# Antibody changes against an HTH cro/C1-type domain

The target is an HTH cro/C1-type domain-containing protein from Eubacteriales.

Target sequence: MNDKIFGEYLRSLRKSQNPPMTQEQLAKAIGRSKMTVSQFEKGKNAPPQGELLEKIISTLTLTTEQENRLRFLSSESRRTVPCDIEDYFFENPSICKAIRAAQASSANDAFWNELSGRLKKNNDQED

Starting antibody Fv, with heavy chain (HC) and light chain (LC) each numbered sequentially: VH: DVQLKQSGPGLVQPSQSLSITCTVSGFSQTDYSDHWVRQSPGKGLEWLGVIDSDGSTDYNAAFISRLTISKDNSKSQVFFKMNSLQANDTGIYYCGREEDDDFLAYWGQGTSVTVSS VL: DIQMTQTTSSLSASLGDRVTISCRASQDIDGDVNWYQQKPDGTVKLLIYYTNKLQSGVPSRFSGSGSGTDYSLTISNLEQEDIATYFCQQYYDYPLTFGGGTKLEIK

In silico complex, binder last:
């Protein structure tokens, strides 16, 4: 189940901190019980989302890739939009038009990777 | 070195209460959870409950009506109290300190408890 | 409650032997198994956590394996100090539960 995949990744990220972070330390930092952290990591509860997920992310020292993977795994398990882009998604209705057009042309992951790469190049050139 | 030292009575009368204190030394921090486990001839090892560093508790449902776990972090002590002891409560009672992930990395020496009629 | 079963209650072996102690869970516990050593004097130590991770200070002749419902502790090159009772414990769900123990004796 996707809940288990999220939980295993969260446990690995927590243990990879320097120094390694215990369940108790993470729980204290996010205002929850150790039991709650244990249940997320074991896939017993649906993954955290919204403000709680962002507090977990800000507590850990993560790369952007790691942060985005946590958000994706939580959203995938719940079949929702990742919380960090939720406002952007709903504030910009034309996003759905673009996605529907891409779907209609059978755009695959390679298309989206190429597009994101182009957007990154534009941002790097616009310092 | 880490040590968990237990104190408490060895002989208890039926229907009386058992109190055990677990004193932890050799640690420089208080961010730990502590568990209680007993060992009896009839039921082997049984988990009784846990107390987190903030004082939150979770108890085995079989014992929740008569068990209280508490702690004093300033003294590095964890307290166990169980009421209404009967003969089948005879056994060895251990405190255990969790390092992470609900496993007991450090154990006390055990308190042998006999409930005599 | 998750039941942990150690069907072998006692085991005899010679110094230098390799022994394997088995533990079965009543459901899939996804590797959330610890192994403890209880010496004859009642002293308990953690040996192995999360199926196969060696606790600090534990000799490398101890190892763990398994998945799903079936787990085992292996002791290679058995030594006199290994006389003890060995318990598995699941930490997948509360209440935490233990196997019945396997008492190891050396001939």
């Amino acid at each position: 189940m996707n809940d288990k995949i999220f939980g295993e990744y969260l446990r690995s990220l927590r243990k990879s901190q320097n120094p390694p972070m215990t369940q108790e330390q993470l729980a204290k930092a996010i205002g929850r019980s150790k039991m709650t952290v244990s249940q997320f990591e074991k896939g017993k509860n649906a993954p955290p989302q919204g403000e709680l997920l962002e507090k977990i992310i800000s507590t850990l020292t993560l790369t952007t890739e790691q942060e985005n993977r946590l958000r994706f795994l939580s959203s995938e398990s719940r079949r929702t939009v990742p919380c960090d882009i939720e406002d952007y998604f709903f504030e910009n209705p034309s996003i759905c038009k673009a996605i529907r057009a891409a779907q209609a042309s059978s755009a695959n992951d390679a298309f989206w990777n190429e597009l994101s790469g182009r957007l990154k190049k534009n941002n790097d050139q616009e310092d | 070195d880490v040590q968990l030292k237990q104190s408490g009575p060895g002989l208890v009368q039926p229907s009386q209460s058992l109190s055990i204190t677990c004193t932890v030394s050799g640690f420089s921090q208080t961010d730990y959870s502590d568990h209680w486990v007993r060992q009896s001839p009839g039921k082997g090892l049984e988990w009784l409950g846990v107390i987190d560093s903030d004082g939150s508790t979770d108890y085995n449902a079989a014992f929740i009506s008569r068990l209280t776990i508490s702690k004093d972090n300033s003294k590095s002590q964890v307290f166990f109290k169980m009421n209404s002891l009967q003969a089948n409560d005879t056994g060895i009672y251990y405190c255990g300190r969790e390092e992470d992930d609900d496993f007991l990395a450090y154990w006390g020496q055990g308190t042998s408890v006999t409930v005599s009629s | 409650d998750i039941q942990m079963t150690q069907t072998t209650s006692s085991l005899s072996a010679s110094l230098g032997d390799r022994v394997t102690i088995s533990c079965r869970a009543s459901q899939d516990i996804d590797g959330d198994v610890n192994w403890y050593q209880q010496k004859p004097d009642g002293t308990v130590k953690l040996l192995i956590y999360y199926t196969n991770k060696l606790q600090s200070g534990v000799p490398s002749r101890f190892s763990g394996s398994g998945s799903g419902t079936d787990y085992s502790l292996t002791i290679s090159n058995l030594e006199q100090e290994d006389i003890a009772t060995y318990f598995c414990q699941q930490y997948y769900d509360y209440p935490l539960t233990f196997g019945g123990g396997t008492k190891l004796e050396i001939k």

All structures here are computed models, and every binding outcome is a prediction drawn from them, not a measurement.

## The HC loops and LC CDR3

Problem: What do HC S33Y and LC Y91N together do to the starting design?

Solution: They are predicted to diminish binding. In the parent sequence, HC S33 hydrogen-bonds to target E24, and the LC Y91 backbone bonds to target K42. The variant cannot be placed reliably on the target, and neither change can be blamed alone.

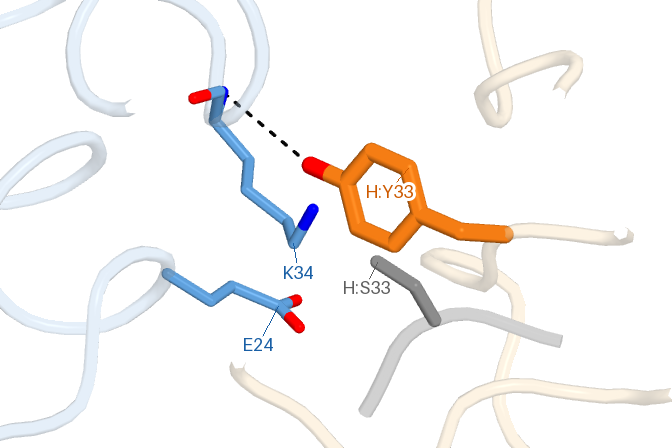
HC S33Y is shown near target E24 and K34, with the old side chain gray, the new one orange and target residues blue. Dashes in these pictures mark polar contacts in a single prediction; the text goes by what most predictions agree on, which may be fewer bonds.

Problem: How does HC E99D, which shortens an acidic side chain, fare?

Solution: Predicted binding is weaker. HC E99 only grazes target T22, and the variant has no dependable modeled position, so the contacts do not explain the loss.

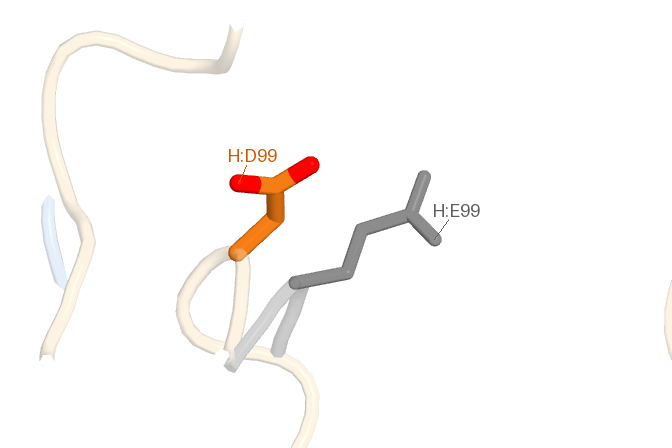
HC E99D is laid onto the parent pose, with no target residue close enough to draw.

Problem: What happens when HC D52N replaces an acid with its amide?

Solution: Predicted binding is essentially unchanged, and the parent sequence stays. HC D52 rests against target K34, close to the like charge of target E24. Asparagine removes that charge and hydrogen-bonds to target K34, while the LC Y92 backbone gains a bond to target K42. These bring no clear net benefit.

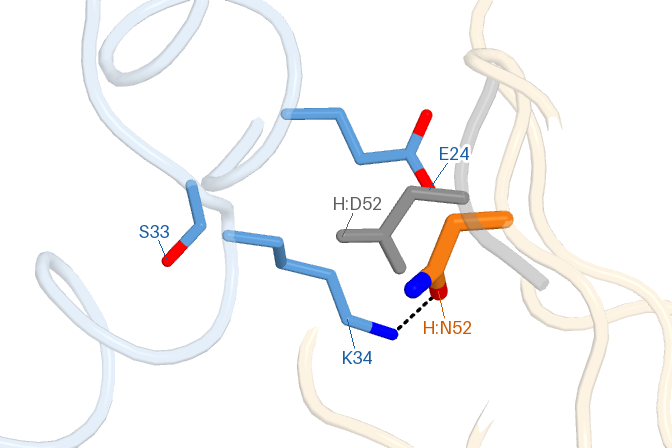
HC D52N is shown with target E24, S33 and K34.

Problem: What is the effect of HC D54N with LC Y92F?

Solution: The pair is predicted to boost binding, and both changes enter the parent sequence. HC D54 has no stable target contact, whereas asparagine brushes target K28. LC Y92 lies against target K44, whereas phenylalanine lightly touches target K42 and K44.

Elsewhere, HC V50 gains packing with target M35, and HC D52 with target S33 and M35, while LC D30 loses its packing with target K4. A closer fit around the methionine may explain the gain, but neither change is tested alone.

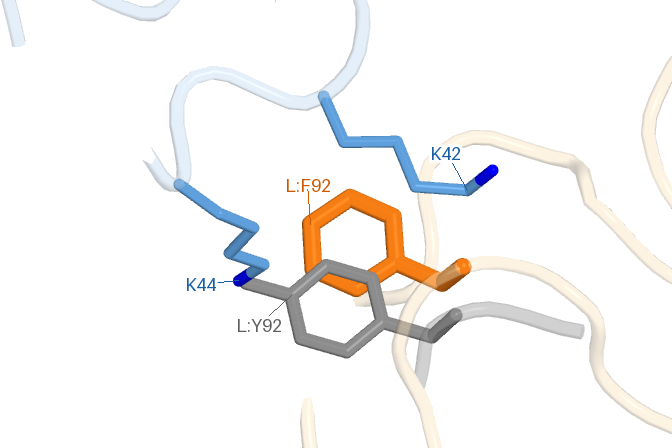
LC Y92F is shown with target K42 and K44.

## Acidic HC CDR3 and the neighboring loops

Problem: How does the variant with HC T30R and HC D100Y compare?

Solution: It is predicted to bind far worse. HC T30 has no lasting contact, but HC D100 forms salt bridges with target R14 and K15, packs against target T22 and bonds to the target Q23 backbone. No reliable complex emerges for the variant. Losing that acid is a plausible cause, though the added arginine may contribute.

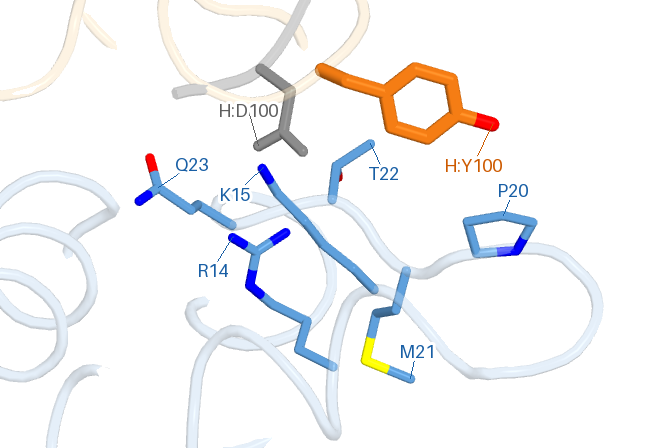
HC D100Y is shown with target R14, K15, T22 and Q23 among its neighbors.

Problem: What follows from combining HC D52E and HC D101V?

Solution: Predicted binding is greatly reduced. HC D52 fits against target S33 and M35 and bonds to the target K34 backbone. HC D101 pairs with target R14 and K15 and hydrogen-bonds to target Q23. Valine cannot form salt bridges, and glutamate may be too long for its site, but the variant's placement is uncertain and the two effects cannot be separated.

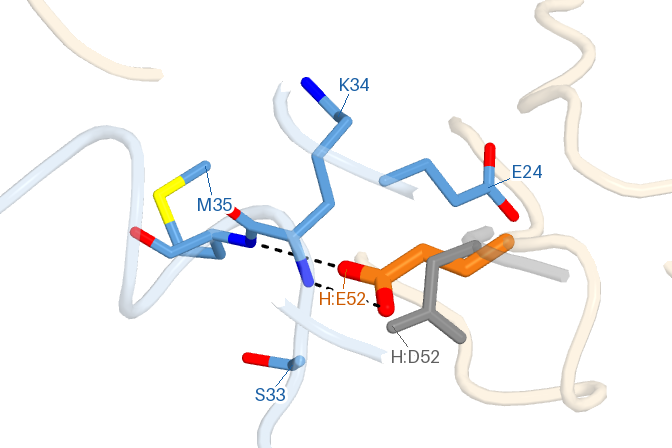
HC D52E is shown with target E24, S33, K34 and M35.

Problem: What does the charge reversal HC D102K do?

Solution: The predicted effect is strongly negative. HC D102 forms salt bridges with target K34 and K42 and a hydrogen bond with target S38. The variant finds no convincing position, probably because the new lysine faces two positive side chains that formerly shared an acid.

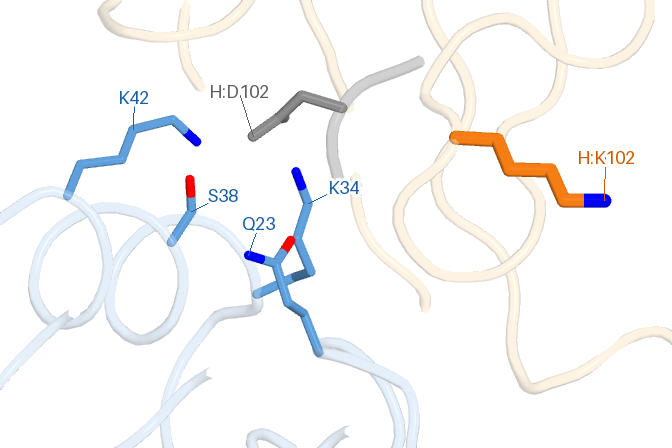
HC D102K is laid onto the parent pose beside target Q23, K34, S38 and K42.

Problem: How do HC S53D and HC D100G fare together?

Solution: Predicted binding is reduced. HC S53 hydrogen-bonds to target E24, whereas aspartate, perhaps repelled by that acid, only skims target S33. Glycine at HC 100 gives up the salt bridges to target R14 and K15 and makes backbone-to-backbone bonds with target Q23 and E24. The antibody shifts, also losing the links from HC S33 to target E24 and from HC D101 to target K15.

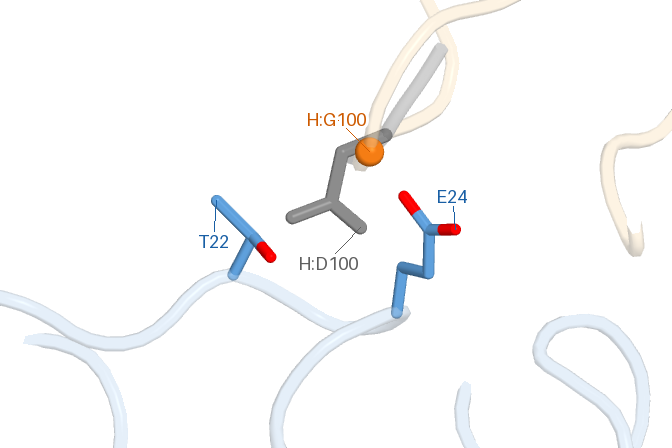
HC D100G is shown near target T22 and E24, with the parent laid onto the new pose.

Problem: What does adding an acid with HC T30D do?

Solution: Predicted binding stays about the same, and the change is not kept. Neither residue holds a steady contact with the target, so the added charge appears to find no partner.

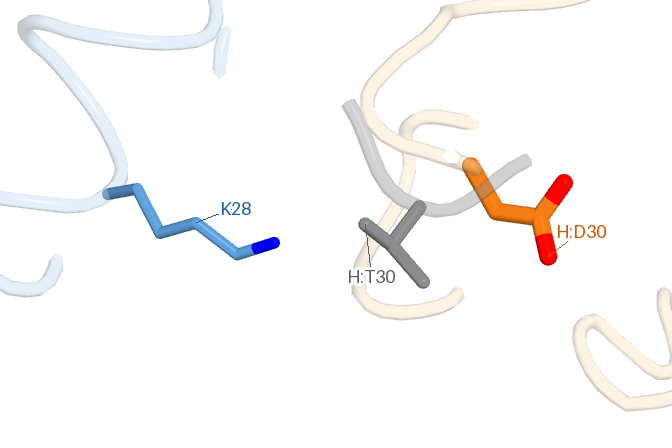
HC T30D is shown with target K28.

## The LC loops near target K42

Problem: How does LC Y91V, from an aromatic ring to a small branched side chain, compare?

Solution: This variant is predicted to bind better and becomes the parent sequence. Both residues bond to target K42 through their backbone, so that contact needs no ring. LC D30 also regains its packing against target K4. Valine may let the LC loops settle more favorably, though the contacts give no firm reason. The earlier asparagine here came with HC S33Y, so it says little about side-chain size.

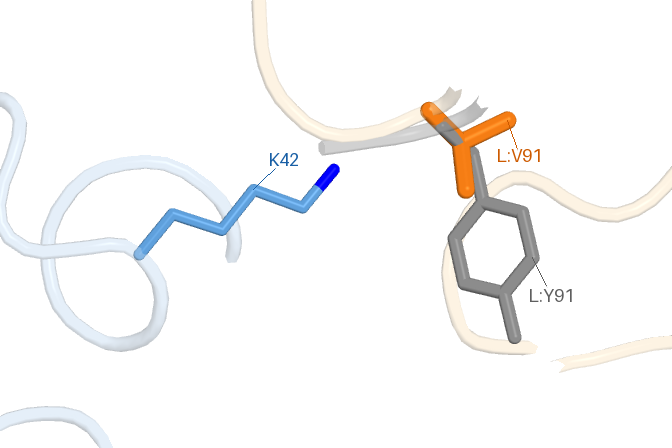
LC Y91V is shown with target K42.

Problem: What is the effect of neutralizing an acid with LC D32N?

Solution: Predicted binding is stronger, and the change is carried forward. LC D32 has a salt bridge to target R11, while asparagine makes only glancing contact with target R11 and K42. However, LC F92 now packs against target K42, and HC S53 against target E24. The improved fit elsewhere may outweigh the lost charge pair.

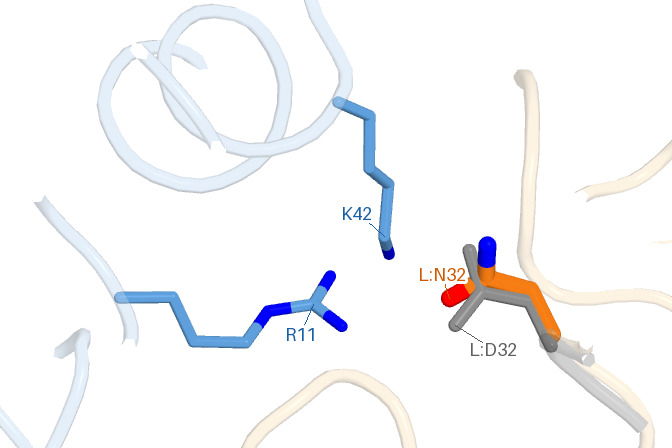
LC D32N is shown with target R11 and K42.

## HC contacts around target Q23, E24 and K34

Problem: What happens with HC D31L plus HC D102S?

Solution: The pair is predicted to diminish binding sharply. In the parent sequence, HC D31 forms a salt bridge with target K28, and HC D102 bridges target K34 and K42. The variant docks differently, with leucine against target D3, N45 and A46 and serine lacking a stable contact. The two acids may together help set the antibody's orientation.

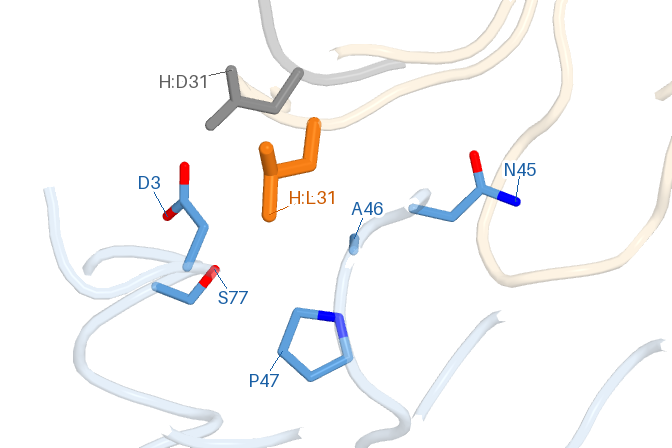
HC D31L is shown near target D3, N45 and A46, with the parent laid onto the new pose.

Problem: How do the smaller side chains of HC D31G and HC S53A fare?

Solution: The predicted effect is negative. Glycine loses the salt bridge and packing with target K28 and just reaches target E24. Alanine keeps the backbone bond and packing with target E24 but lacks serine's hydroxyl bond. HC S33 also loses its backbone bond to that glutamate. New packing and a salt bridge between HC D101 and target R11 apparently do not compensate.

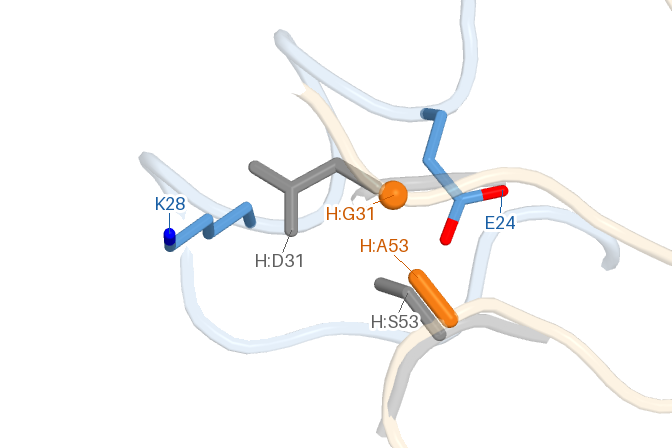
HC S53A and HC D31G are shown with target E24 and K28.

Problem: What does HC D52N do in the current parent sequence?

Solution: This time, predicted binding is much weaker. HC D52 now packs against target S33 and M35 and bonds to the target K34 backbone, whereas asparagine only brushes target E24 and K34. Packing is lost between HC V50 and target M35 and between HC S53 and target E24, as is the bond from HC D102 to target S38. LC F92 gains a backbone bond to target K44.

The same change is neutral in the starting design, which suggests that the fit gained since then depends on this aspartate. A result in one background need not carry over to another.

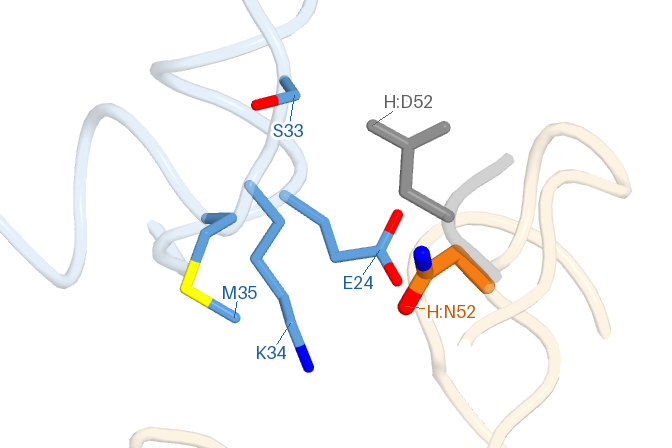
HC D52N is shown with target E24, S33, K34 and M35.

Problem: What is the effect of HC D101I alone?

Solution: The variant is predicted to bind far worse. HC D101 sits near the like charge of target E41, but it also pairs with target R14 and K15 and bonds to target Q23. Isoleucine's side chain can do neither, and no trustworthy complex results. As the earlier valine variant also suggests, these polar contacts seem to matter more than the nearby repulsion.

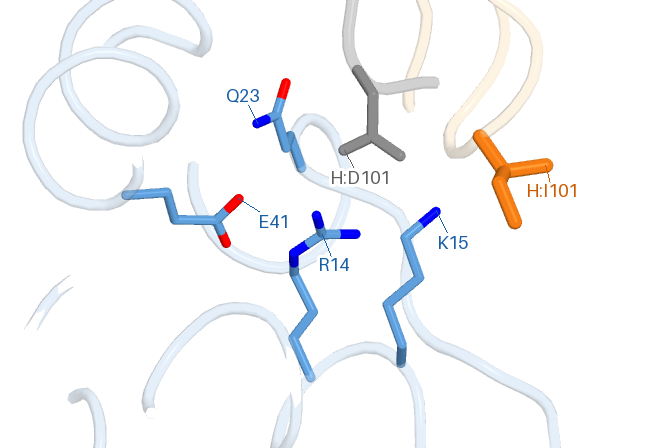
HC D101I is laid onto the parent pose beside target R14, K15, Q23 and E41.

Problem: How does HC S33N, an exchange of polar side chains, compare?

Solution: Predicted binding is greatly reduced. HC S33 holds target E24 through both backbone and side-chain hydrogen bonds, while asparagine only grazes target E24 and K34. HC V50 stops packing against target M35, and HC D52 loses its contacts with target S33 and the K34 backbone, although LC F92 gains a backbone bond to target K44. Together with the earlier tyrosine variant, this suggests little room for anything larger than serine.

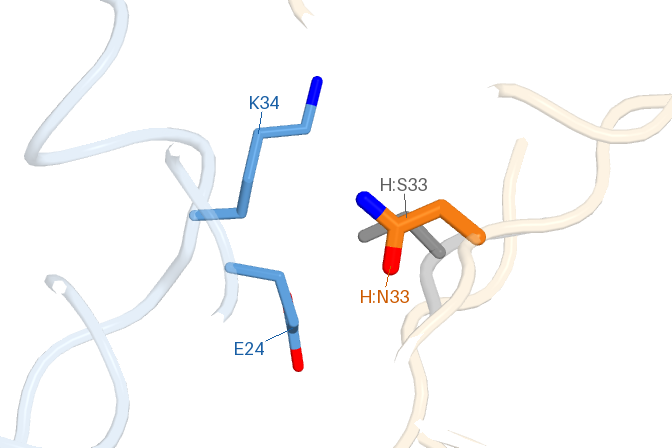
HC S33N is shown with target E24 and K34.

Problem: What follows from HC D52Y with the reversion HC N54D?

Solution: The predicted effect is strongly negative. Tyrosine lies against target K34 but lacks the aspartate's bond to its backbone and the packing with target S33 and M35. HC position 54 loses its faint contacts with target E24 and K28. HC S33 and HC S53 each lose a contact with target E24, and HC V50 its packing with target M35. The bulky ring may disturb this cluster, though the reversion could share responsibility.

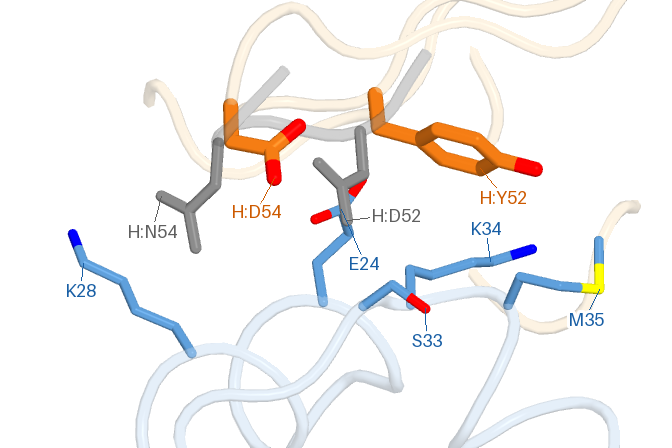
HC D52Y and HC N54D are shown with target E24, K28, S33, K34 and M35.

## The whole interface

The best design carries HC D54N, LC D32N, LC Y91V and LC Y92F. It is predicted to bind far better than the start, and its interface is modeled with confidence.

Final sequence: VH: DVQLKQSGPGLVQPSQSLSITCTVSGFSQTDYSDHWVRQSPGKGLEWLGVIDSNGSTDYNAAFISRLTISKDNSKSQVFFKMNSLQANDTGIYYCGREEDDDFLAYWGQGTSVTVSS VL: DIQMTQTTSSLSASLGDRVTISCRASQDIDGNVNWYQQKPDGTVKLLIYYTNKLQSGVPSRFSGSGSGTDYSLTISNLEQEDIATYFCQQVFDYPLTFGGGTKLEIK

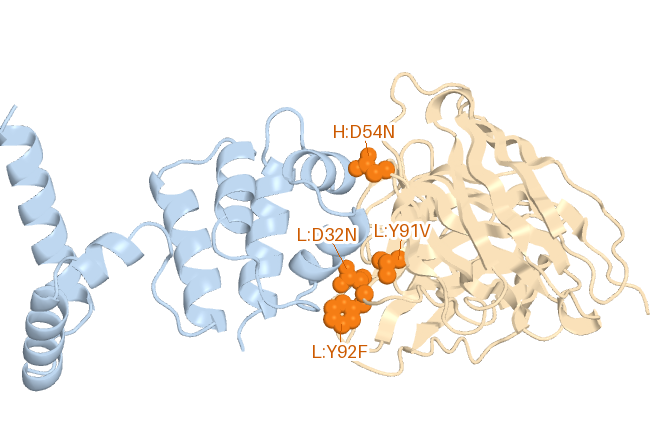
The final complex is shown with the target pale blue, the antibody pale orange and the side chains that differ from the start as orange spheres.

The predictions favor acids facing this target's basic residues. HC D100 and D101 meet target R14 and K15, HC E98 and D102 meet target K34, and HC D102 also reaches target K42. HC D31 pairs with target K28. Single changes support HC D101 and D102 most directly, and also favor glutamate over aspartate at HC 99.

Around target E24 and M35, the models favor short polar side chains: serines at HC 33 and 53 to hydrogen-bond to the glutamate, and aspartate at HC 52 against target residues 33 to 35. HC V50, HC D58 and LC Y94 pack around the methionine, though none is varied.

Near target K42 and K44, the predictions favor neutral LC N32, compact LC V91 and aromatic LC F92, the last tested only alongside HC N54. They disfavor larger side chains at HC 33 or 52, hydrophobic or positive replacements for the HC CDR3 aspartates, and removing an acid merely because a like charge lies nearby.